User: The target is a peptidyl-prolyl cis-trans isomerase from Bacteria.
Target sequence: MRRVLEGDTVSLHLVARVAGTGELLDSTRETNEPLSFVVGRHTVIPGLEDAVTGMSVGEVRSVDVSPERAFGLRDERRVTEIERDRVPPEAEEGDILRVDGAPMKVIEITGSFVVVDGNHPLAGKALSLEVELLDIAGVAPAAGGAPA
The binder is an antibody Fv, with HC and LC each numbered sequentially from its first residue.
Starting HC and LC: VH: EVQLQQSGPELVQPGASVKISCKTSGYTFTDDLIHWVKQSHGKSLEWIGGINPDTGGPSYKQSFKDKATLTVDKSSSTAYMELNSLTSEDSAVYYCATERFDYWGQGTLVTVSA VL: DILLTQSPAILSVSPGERVSFSCRASQSVNQFLHWFQQRINGSPRLLIEYATLPQSGIPSRFSGSGSGTDFTLTINSVESEDIADYYCQQSGLFRITFGSGTKLEIK

Backbone model:
């Protein structure tokens, strides 16, 4: 039985959610449009490459992916304070602002300053992935190979 | 400043192949995925796929995995898309873009005519 | 792919009017929804990231709102240079989807 190895091209269905809350992040099943990529080429998050490795066609695998294998850990140094007058008066907690060129999420508003968070929105979040492997194809020979 | 400069327009016969280049400058080529997008006349934008320029690893929308081949040349900071077995359905403008889509190439018109 | 339906297909307004563009997703995209402007013969231009965040250099008359499945791009007071097609885009974890588009015309 063939199993996925590094260098293989895979096609798969994927449902991705935030672990714990169940918030849907992406699903190929609703559009019936599978994802294809070459394993081990870092075109997708590491946790997905981990999950698909060793799968056989037709297998469904459910995995939890740690933040380190998804969008990374939170960096508390990306949380800063800015003066209230740099922020629109209608701004609310949860809003995203551009501060000095970078996207920052408002996490606290006081009368004098606003606390903003420059982390990726999914930083620190574990993911739940459901993967169904549809196809495995090997890597074609290097450039200059004869036509098949 | 960041720039993506694409190769010029192509007029080709059905069944031929075409290879479009996207030369980048103004940033570190290996830091961003490069996306490719199709726009047929009078239609919306359609994502074709993306490529990690550090590893050369592509990903594709399923409908394009047998139509398009994405490659890179790190030494020239250039991404390529090859379209094979062209038909009139492939006539479109093709764009390259950076990972966040904050920078786009100028587009390459491909016209497939009998 | 997530289906992104934009309505209406065409908006015709007079200069100075407020205009809103609708984008509806077939499933929640949270705040991973972005807006683009494409002038005739031009490349797409990123206007709004994460539903609400304007790109640097975008005129303040442009704003975005919404989350989940319903999103709106608003031009507070339309100018002639705003004649363009407008697209929403979902940046999925592994895939990218563009909306059907809305053409803005000036009467």
């Amino acid at each position: 039985m063939r199993r996925v190895l590094e260098g293989d091209t895979v096609s798969l269905h994927l449902v991705a959610r935030v672990a714990g809350t169940g918030e849907l992040l992406d699903s190929t099943r609703e559009t019936n449009e599978p994802l294809s990529f070459v394993v081990g080429r870092h075109t997708v998050i590491p946790g997905l490459e981990d999950a698909v490795t060793g799968m056989s066609v037709g297998e469904v695998r459910s995995v939890d992916v740690s933040p380190e294998r998804a969008f990374g850990l939170r960096d508390e140094r990306r949380v800063t304070e800015i003066e209230r007058d740099r922020v629109p008066p209608e701004a609310e907690e949860g809003d995203i602002l551009r501060v000095d060129g970078a996207p920052m999420k408002v996490i606290e508003i006081t009368g004098s300053f606003v606390v903003v968070d420059g982390n990726h929105p999914l930083a620190g979040k574990a993911l739940s992935l459901e993967v169904e492997l549809l196809d495995i194809a090997g890597v074609a020979p290097a450039a200059g190979g004869a036509p098949a | 400043e960041v720039q993506l400069q694409q190769s010029g327009p192509e007029l080709v016969q059905p069944g031929a192949s075409v290879k479009i280049s996207c030369k980048t400058s103004g940033y570190t080529f290996t830091d961003d995925l490069i996306h490719w997008v199709k726009q047929s006349h009078g239609k919306s934008l359609e994502w074709i796929g993306g490529i990690n320029p550090d590893t050369g690893g592509p990903s594709y929308k399923q409908s394009f995995k047998d139509k398009a081949t994405l490659t890179v040349d790190k030494s020239s900071s250039t991404a390529y898309m090859e379209l094979n077995s062209l038909t009139s359905e492939d006539s479109a403008v093709y764009y390259c873009a950076t990972e966040r889509f904050d920078y786009w190439g100028q587009g390459t018109l491909v016209t497939v005519s009998a | 792919d997530i289906l992104l339906t934009q309505s209406p297909a065409i908006l015709s307004v007079s200069p100075g009017e407020r205009v809103s563009f609708s984008c509806r997703a077939s499933q929640s995209v949270n705040q991973f929804l972005h807006w683009f402007q494409q002038r005739i013969n031009g490349s797409p231009r990123l206007l709004i990231e994460y539903a609400t965040l304007p790109q640097s250099g975008i005129p303040s008359r442009f704003s975005g709102s919404g989350s989940g499945t319903d999103f709106t791009l608003t031009i507070n007071s339309v100018e002639s240079e705003d004649i363009a097609d407008y697209y929403c885009q979902q940046s999925g974890l592994f895939r990218i989807t563009f909306g059907s588009g809305t053409k803005l015309e000036i009467k």
The structures are all modelled, and every binding effect is computed from those modelled interfaces rather than measured. The first step changes LC F94Y, in CDR-L3. What happens to predicted binding?

Advisor: The modelled interaction gets much weaker, so the parent sequence stays as it is. In the parent sequence, F94 is buried against the target's L14, L35, V44, I45 and L48, an almost entirely greasy set of neighbours. With Y94, the model no longer places this side chain reliably. The likely reason is polarity: tyrosine keeps the aromatic ring but adds a hydroxyl, which a hydrophobic pocket suits poorly.

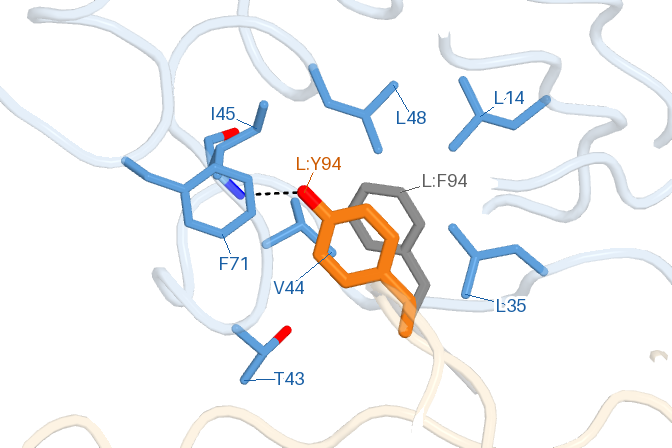
LC F94Y, with the old side chain in gray, the new one in orange and the target's L14, L35, T43, V44, I45, L48 and F71 in blue. Here and below, any dashes link polar atoms that lie close in one sampled model; the discussion ignores those that don't recur across predictions.

User: The next step makes three LC changes together: Q27K and F32W in CDR-L1, and L93I in CDR-L3. How does the combination do?

Advisor: It outperforms the parent sequence in silico, and all three changes are carried forward. Q27 rests on the target's L24, whereas K27 reaches E30 and forms a salt bridge with it, a natural match of opposite charges. W32 keeps the contacts F32 has with P121 and L122. I93 still touches L25 and F71 and keeps its backbone hydrogen bond to D26, losing only its side-chain packing on D26. The new salt bridge is the clearest gain, but the changes come as a set, so none can be credited alone.

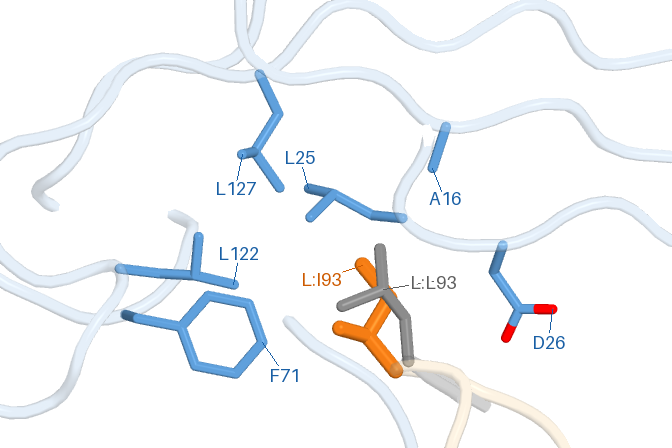
LC L93I beside the target's A16, L25, D26, F71, L122 and L127.

User: Back to LC position 94, now with F94R on the new parent sequence. Does a long, charged side chain work there?

Advisor: No, predicted affinity drops sharply, and F94 stays. In this parent sequence F94 packs on the target's L14, D26, L35, V44, I45 and L48, and its backbone hydrogen-bonds to D26. The model finds no dependable position for R94. D26 might seem an attractive partner for a positive charge, but most of the surroundings are hydrophobic, and burying a charge among them is probably costly.

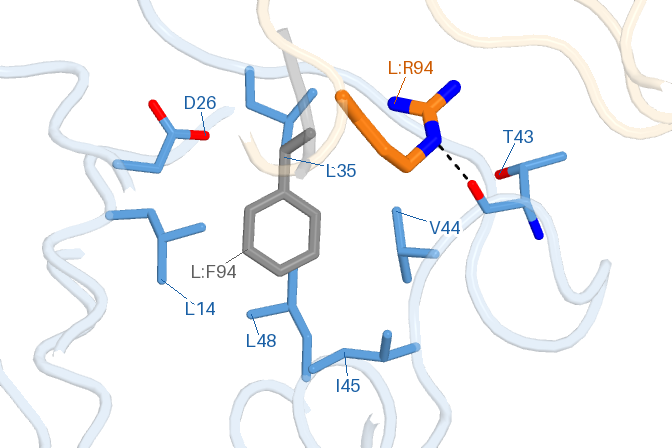
LC F94R beside the target's L14, D26, L35, T43, V44, I45 and L48.

User: The next change is on the other chain: HC N52I, in CDR-H2. What does it do?

Advisor: It is expected to be a much weaker binder, so N52 is kept. The N52 side chain hydrogen-bonds to the backbone of the target's R41 and H42 and also packs on H42. I52 gives up all of that and touches T43 instead. Isoleucine's side chain cannot form hydrogen bonds, so the loss of those polar contacts probably explains much of the drop.

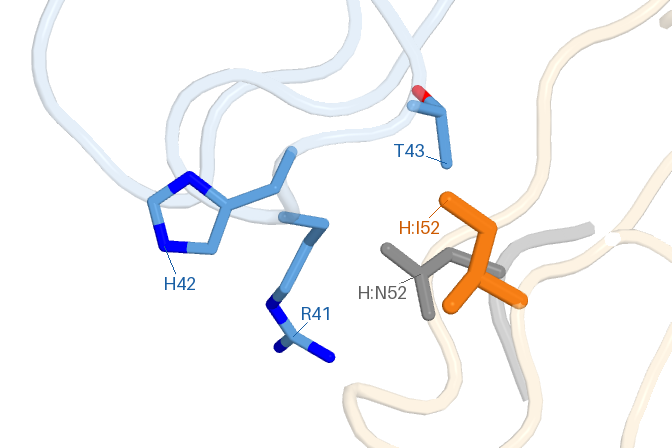
HC N52I beside the target's R41, H42 and T43.

User: Now LC N30L, in CDR-L1. Does swapping a polar residue for a greasy one matter here?

Advisor: Hardly: predicted affinity is about the same, and the parent sequence keeps N30. N30 both packs on the target's E23 and hydrogen-bonds to it, while L30 retains only the packing. Losing a hydrogen bond without a visible penalty suggests that this one adds little, or that leucine's extra hydrophobic surface offsets it.

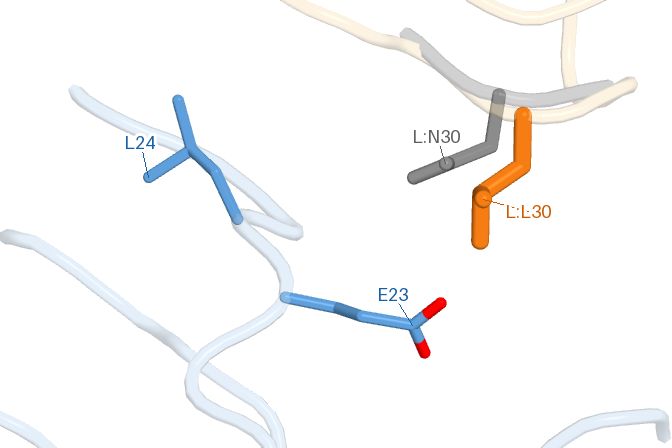
LC N30L beside the target's E23 and L24.

User: The following step is HC S59I, in CDR-H2. What does the larger aliphatic side chain do?

Advisor: The modelled interaction gets stronger, and I59 joins the parent sequence. S59 packs on the target's F37 and T43. I59 keeps both and adds L35, which HC W47, a framework residue, now contacts as well. Serine is small and polar, so the gain plausibly comes from the larger hydrophobic surface that isoleucine sets against L35 and F37.

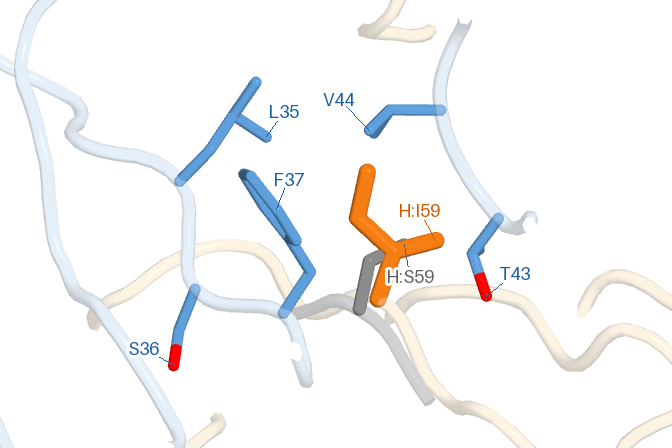
HC S59I beside the target's L35, S36, F37, T43 and V44.

User: Next come HC G56H and HC G57K, both in CDR-H2, combined with LC F94Y. How does the trio fare?

Advisor: It underperforms badly in silico, and none of the three is kept. HC G56 has no steady contact with the target, while the backbone of HC G57 hydrogen-bonds to T43. LC F94 fills its hydrophobic pocket as before. In the variant, none of the three new residues is placed with confidence. F94Y alone is already predicted to be very damaging, so it may account for much of this result, but the share owed to the two glycine changes can't be separated.

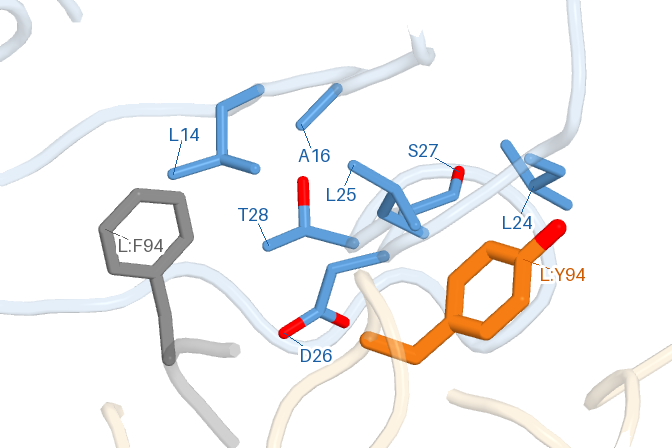
LC F94Y laid onto the earlier design's pose, with the target's L14, A16, L24, L25, D26, S27 and T28.

User: What about LC I93W, in CDR-L3, next door to F94?

Advisor: Predicted affinity decreases greatly, and I93 remains. I93 packs on the target's L25 and F71, and its backbone hydrogen-bonds to D26. W93 keeps only F71. Contacts elsewhere go too: HC W47 with L35, LC W32 with L122, and LC F94 with V44. Tryptophan is hydrophobic, so polarity isn't the problem; its bulk is the more likely one, disturbing the neighbourhood rather than filling it.

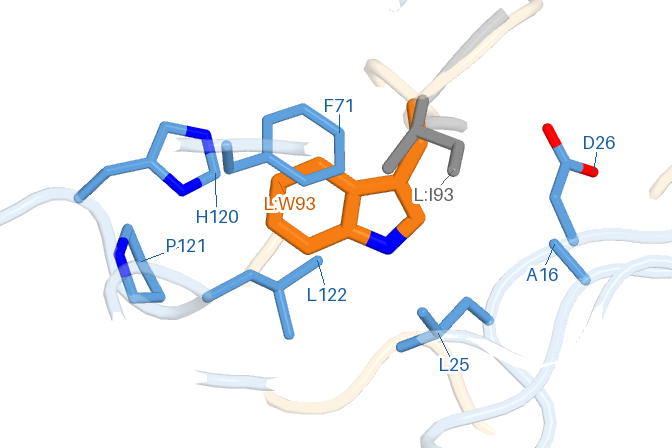
LC I93W beside the target's A16, L25, D26, F71, H120, P121 and L122.

User: The next step combines HC P58I, in CDR-H2, with LC W32F and LC I93L, which restore the starting residues at those two positions. Where does that land?

Advisor: It is expected to be a weaker binder, and the parent sequence stands. P58 packs on the target's V38; I58 trades that for a backbone-to-backbone hydrogen bond with the same residue. F32 keeps P121 but loses L122, while L93 has the same contacts as I93. Further away, HC W47 loses L35, the HC G57 backbone loses its hydrogen bond to T43, and LC F94 loses its packing on D26. The smaller F32 ring may contribute, but the three changes can't be told apart.

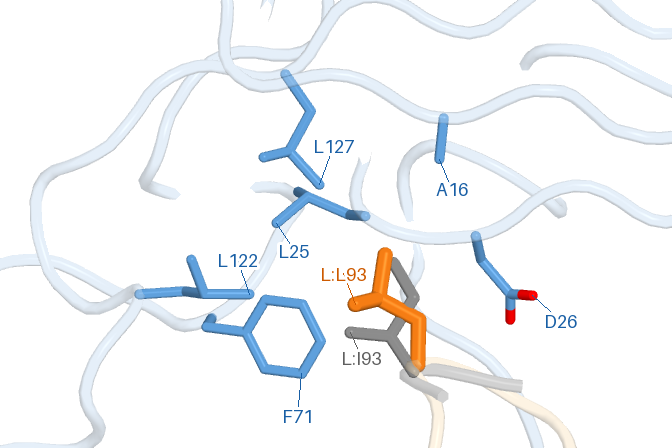
LC I93L beside the target's A16, L25, D26, F71, L122 and L127.

User: Now HC L33K, in CDR-H1. Is a lysine useful at that spot?

Advisor: Yes, it outperforms the parent sequence in silico and is carried forward. L33 makes only slight contact with the target's T43, whereas the K33 side chain hydrogen-bonds to T43's backbone, and HC N52 now packs on T43 too. Leucine has little to lose here, and lysine's long, polar side chain can supply a hydrogen bond that leucine's cannot.

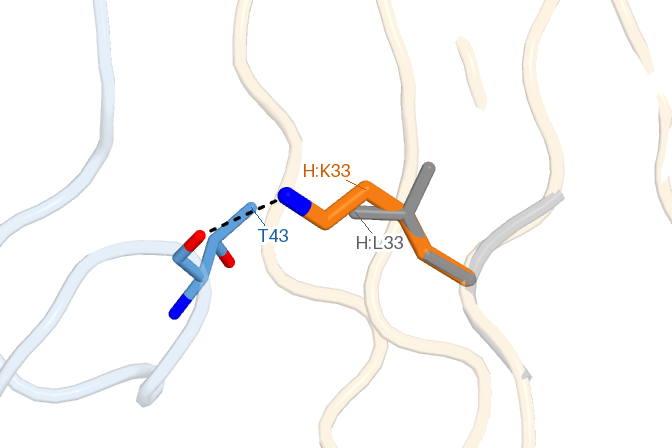
HC L33K beside the target's T43.

User: Another three-part step: HC T55I in CDR-H2, LC T52G in CDR-L2 and LC I93L in CDR-L3. What is the prediction?

Advisor: The modelled interaction gets far weaker, and all three are dropped. T55 packs on the target's R41 and H42 and hydrogen-bonds to the backbone of R41; I55 keeps the packing but cannot make that side-chain hydrogen bond. LC position 52 has no steady contact either way, and L93 retains the contacts of I93 while adding D26. Contacts also vanish between HC W47 and L35, HC N52 and T43, and HC S63 and E33. The lost T55 hydrogen bond is a reasonable suspect, though the combination leaves it unproven.

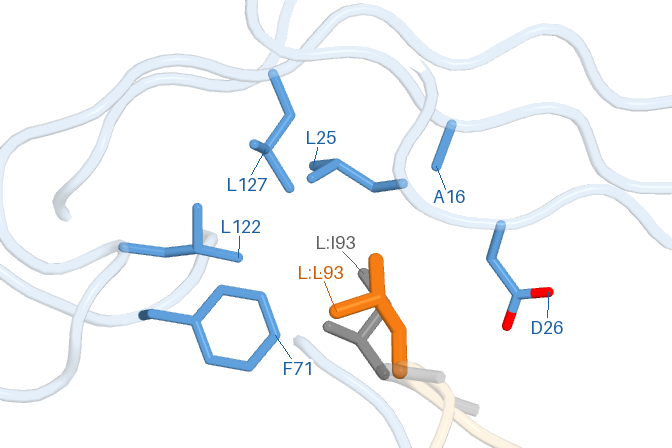
LC I93L beside the target's A16, L25, D26, F71, L122 and L127.

User: Next, LC L53N, in CDR-L2. Can a polar residue take over from leucine?

Advisor: Not well: predicted affinity decreases, and L53 stays. L53 packs on the target's I96, L97, R98 and P103, but N53 reaches only I96 and L97. LC Q55 also loses its hydrogen bond to R98. Asparagine is smaller and polar, so it probably covers this largely hydrophobic patch less effectively.

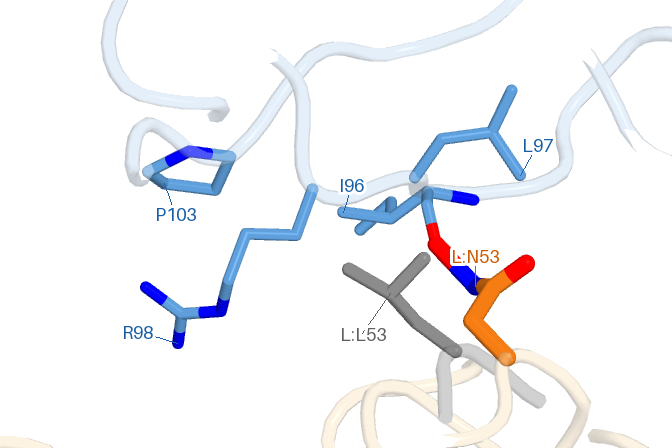
LC L53N beside the target's I96, L97, R98 and P103.

User: The next step joins HC G57S in CDR-H2, LC L53Q in CDR-L2 and LC R95T in CDR-L3. How does it compare?

Advisor: It underperforms the parent sequence in silico, so nothing is carried forward. S57 still hydrogen-bonds to the target's T43 and adds packing on R41. Q53 keeps I96 and gains G94, including a hydrogen bond to its backbone, but gives up L97, R98 and P103. T95 holds on to D26 through hydrogen bonds, yet loses R95's salt bridge with D26 and its contacts with S27 and T28. HC K33 and N52 also lose T43, and HC P58 loses V38. With so much shifting at once, no single change can be blamed.

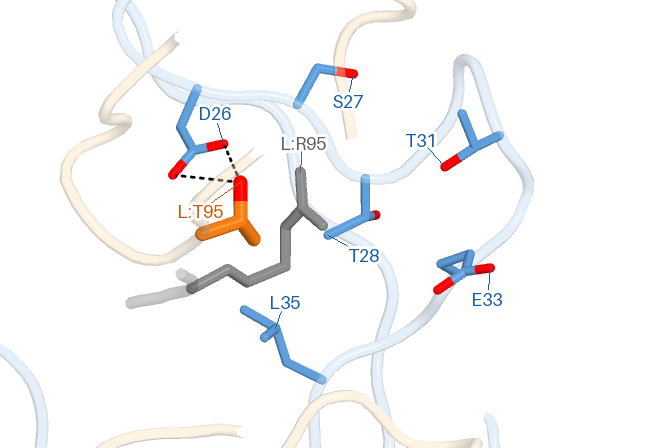
LC R95T beside the target's D26, S27, T28, T31, E33 and L35.

User: Then LC R95Y on its own. What happens when the arginine becomes an aromatic residue?

Advisor: Predicted affinity barely moves, and the parent sequence keeps R95. Y95 loses the salt bridge with the target's D26 and the hydrogen bond to the backbone of S27, and LC K27 loses its salt bridge with E30. In return, Y95 keeps its own backbone hydrogen bond to D26, still packs on T28 and L35, and adds E33. The aromatic packing may compensate for the lost charge pairing.

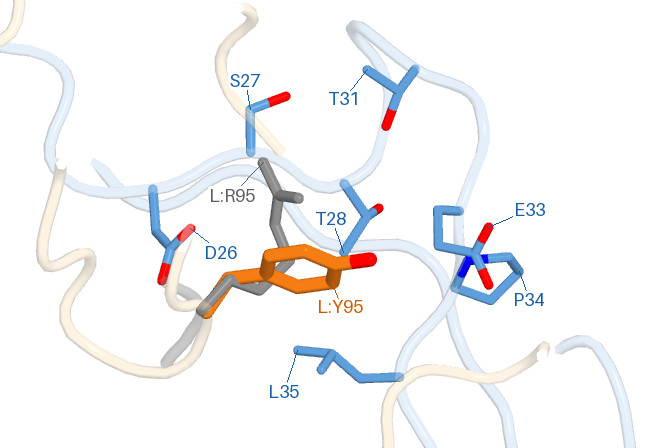
LC R95Y beside the target's D26, S27, T28, T31, E33, P34 and L35.

User: And LC I93R, in CDR-L3?

Advisor: This one is expected to be a weaker binder, and I93 is retained. I93 packs on the target's A16, L25 and F71, with a backbone hydrogen bond to D26. R93 keeps F71 and picks up L122, but loses the rest, and LC F94 loses L35. A charged side chain is probably a poor replacement for an aliphatic one among these hydrophobic neighbours.

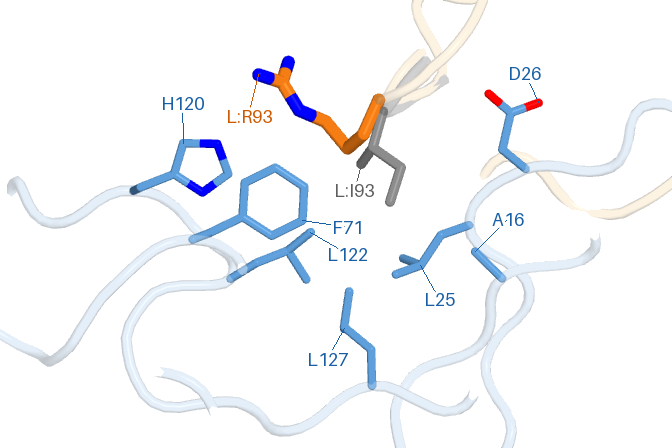
LC I93R beside the target's A16, L25, D26, F71, H120, L122 and L127.

User: Which sequence comes out best overall?

Advisor: The parent sequence as it now stands, carrying HC L33K and S59I with LC Q27K, F32W and L93I. It is predicted to be a far stronger binder than the starting design.
Best HC and LC: VH: EVQLQQSGPELVQPGASVKISCKTSGYTFTDDKIHWVKQSHGKSLEWIGGINPDTGGPIYKQSFKDKATLTVDKSSSTAYMELNSLTSEDSAVYYCATERFDYWGQGTLVTVSA VL: DILLTQSPAILSVSPGERVSFSCRASKSVNQWLHWFQQRINGSPRLLIEYATLPQSGIPSRFSGSGSGTDFTLTINSVESEDIADYYCQQSGIFRITFGSGTKLEIK

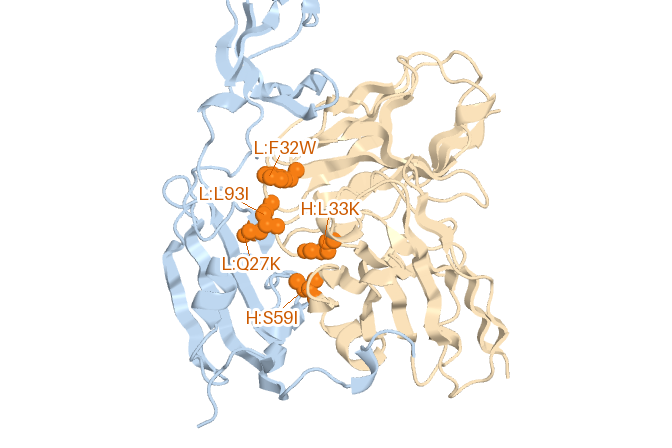
The whole final complex, with the target in pale blue, the binder in pale orange and the side chains that differ from the start as orange spheres.

User: So what does this target want from a binder?

Advisor: The predictions favor a greasy centre with polar contacts around it. LC 94 wants phenylalanine, set among L14, L35, V44, I45 and L48; tyrosine and arginine both fare very badly. LC 93 favors a mid-sized aliphatic residue: tryptophan and arginine weaken the modelled interaction, while isoleucine and leucine make similar contacts and are never compared alone. LC 53 favors leucine over asparagine, and glutamine appears only in a losing combination. HC 59 benefits from isoleucine against L35 and F37.

On the heavy chain, the loop from R41 to T43 offers backbone to bond with. N52 should stay polar, K33 helps, and T55 is probably best left alone, though its only test is a combined one. LC K27 suits the acidic E30, but its benefit isn't isolated from W32 and I93.

LC 30 and LC 95 are more tolerant: N30L and R95Y each change little, so a lost hydrogen bond or salt bridge there need not be costly. Above all, avoid putting polar or charged groups into the F94 pocket, oversized side chains at LC 93, or a purely greasy residue where HC N52 reaches the target's backbone.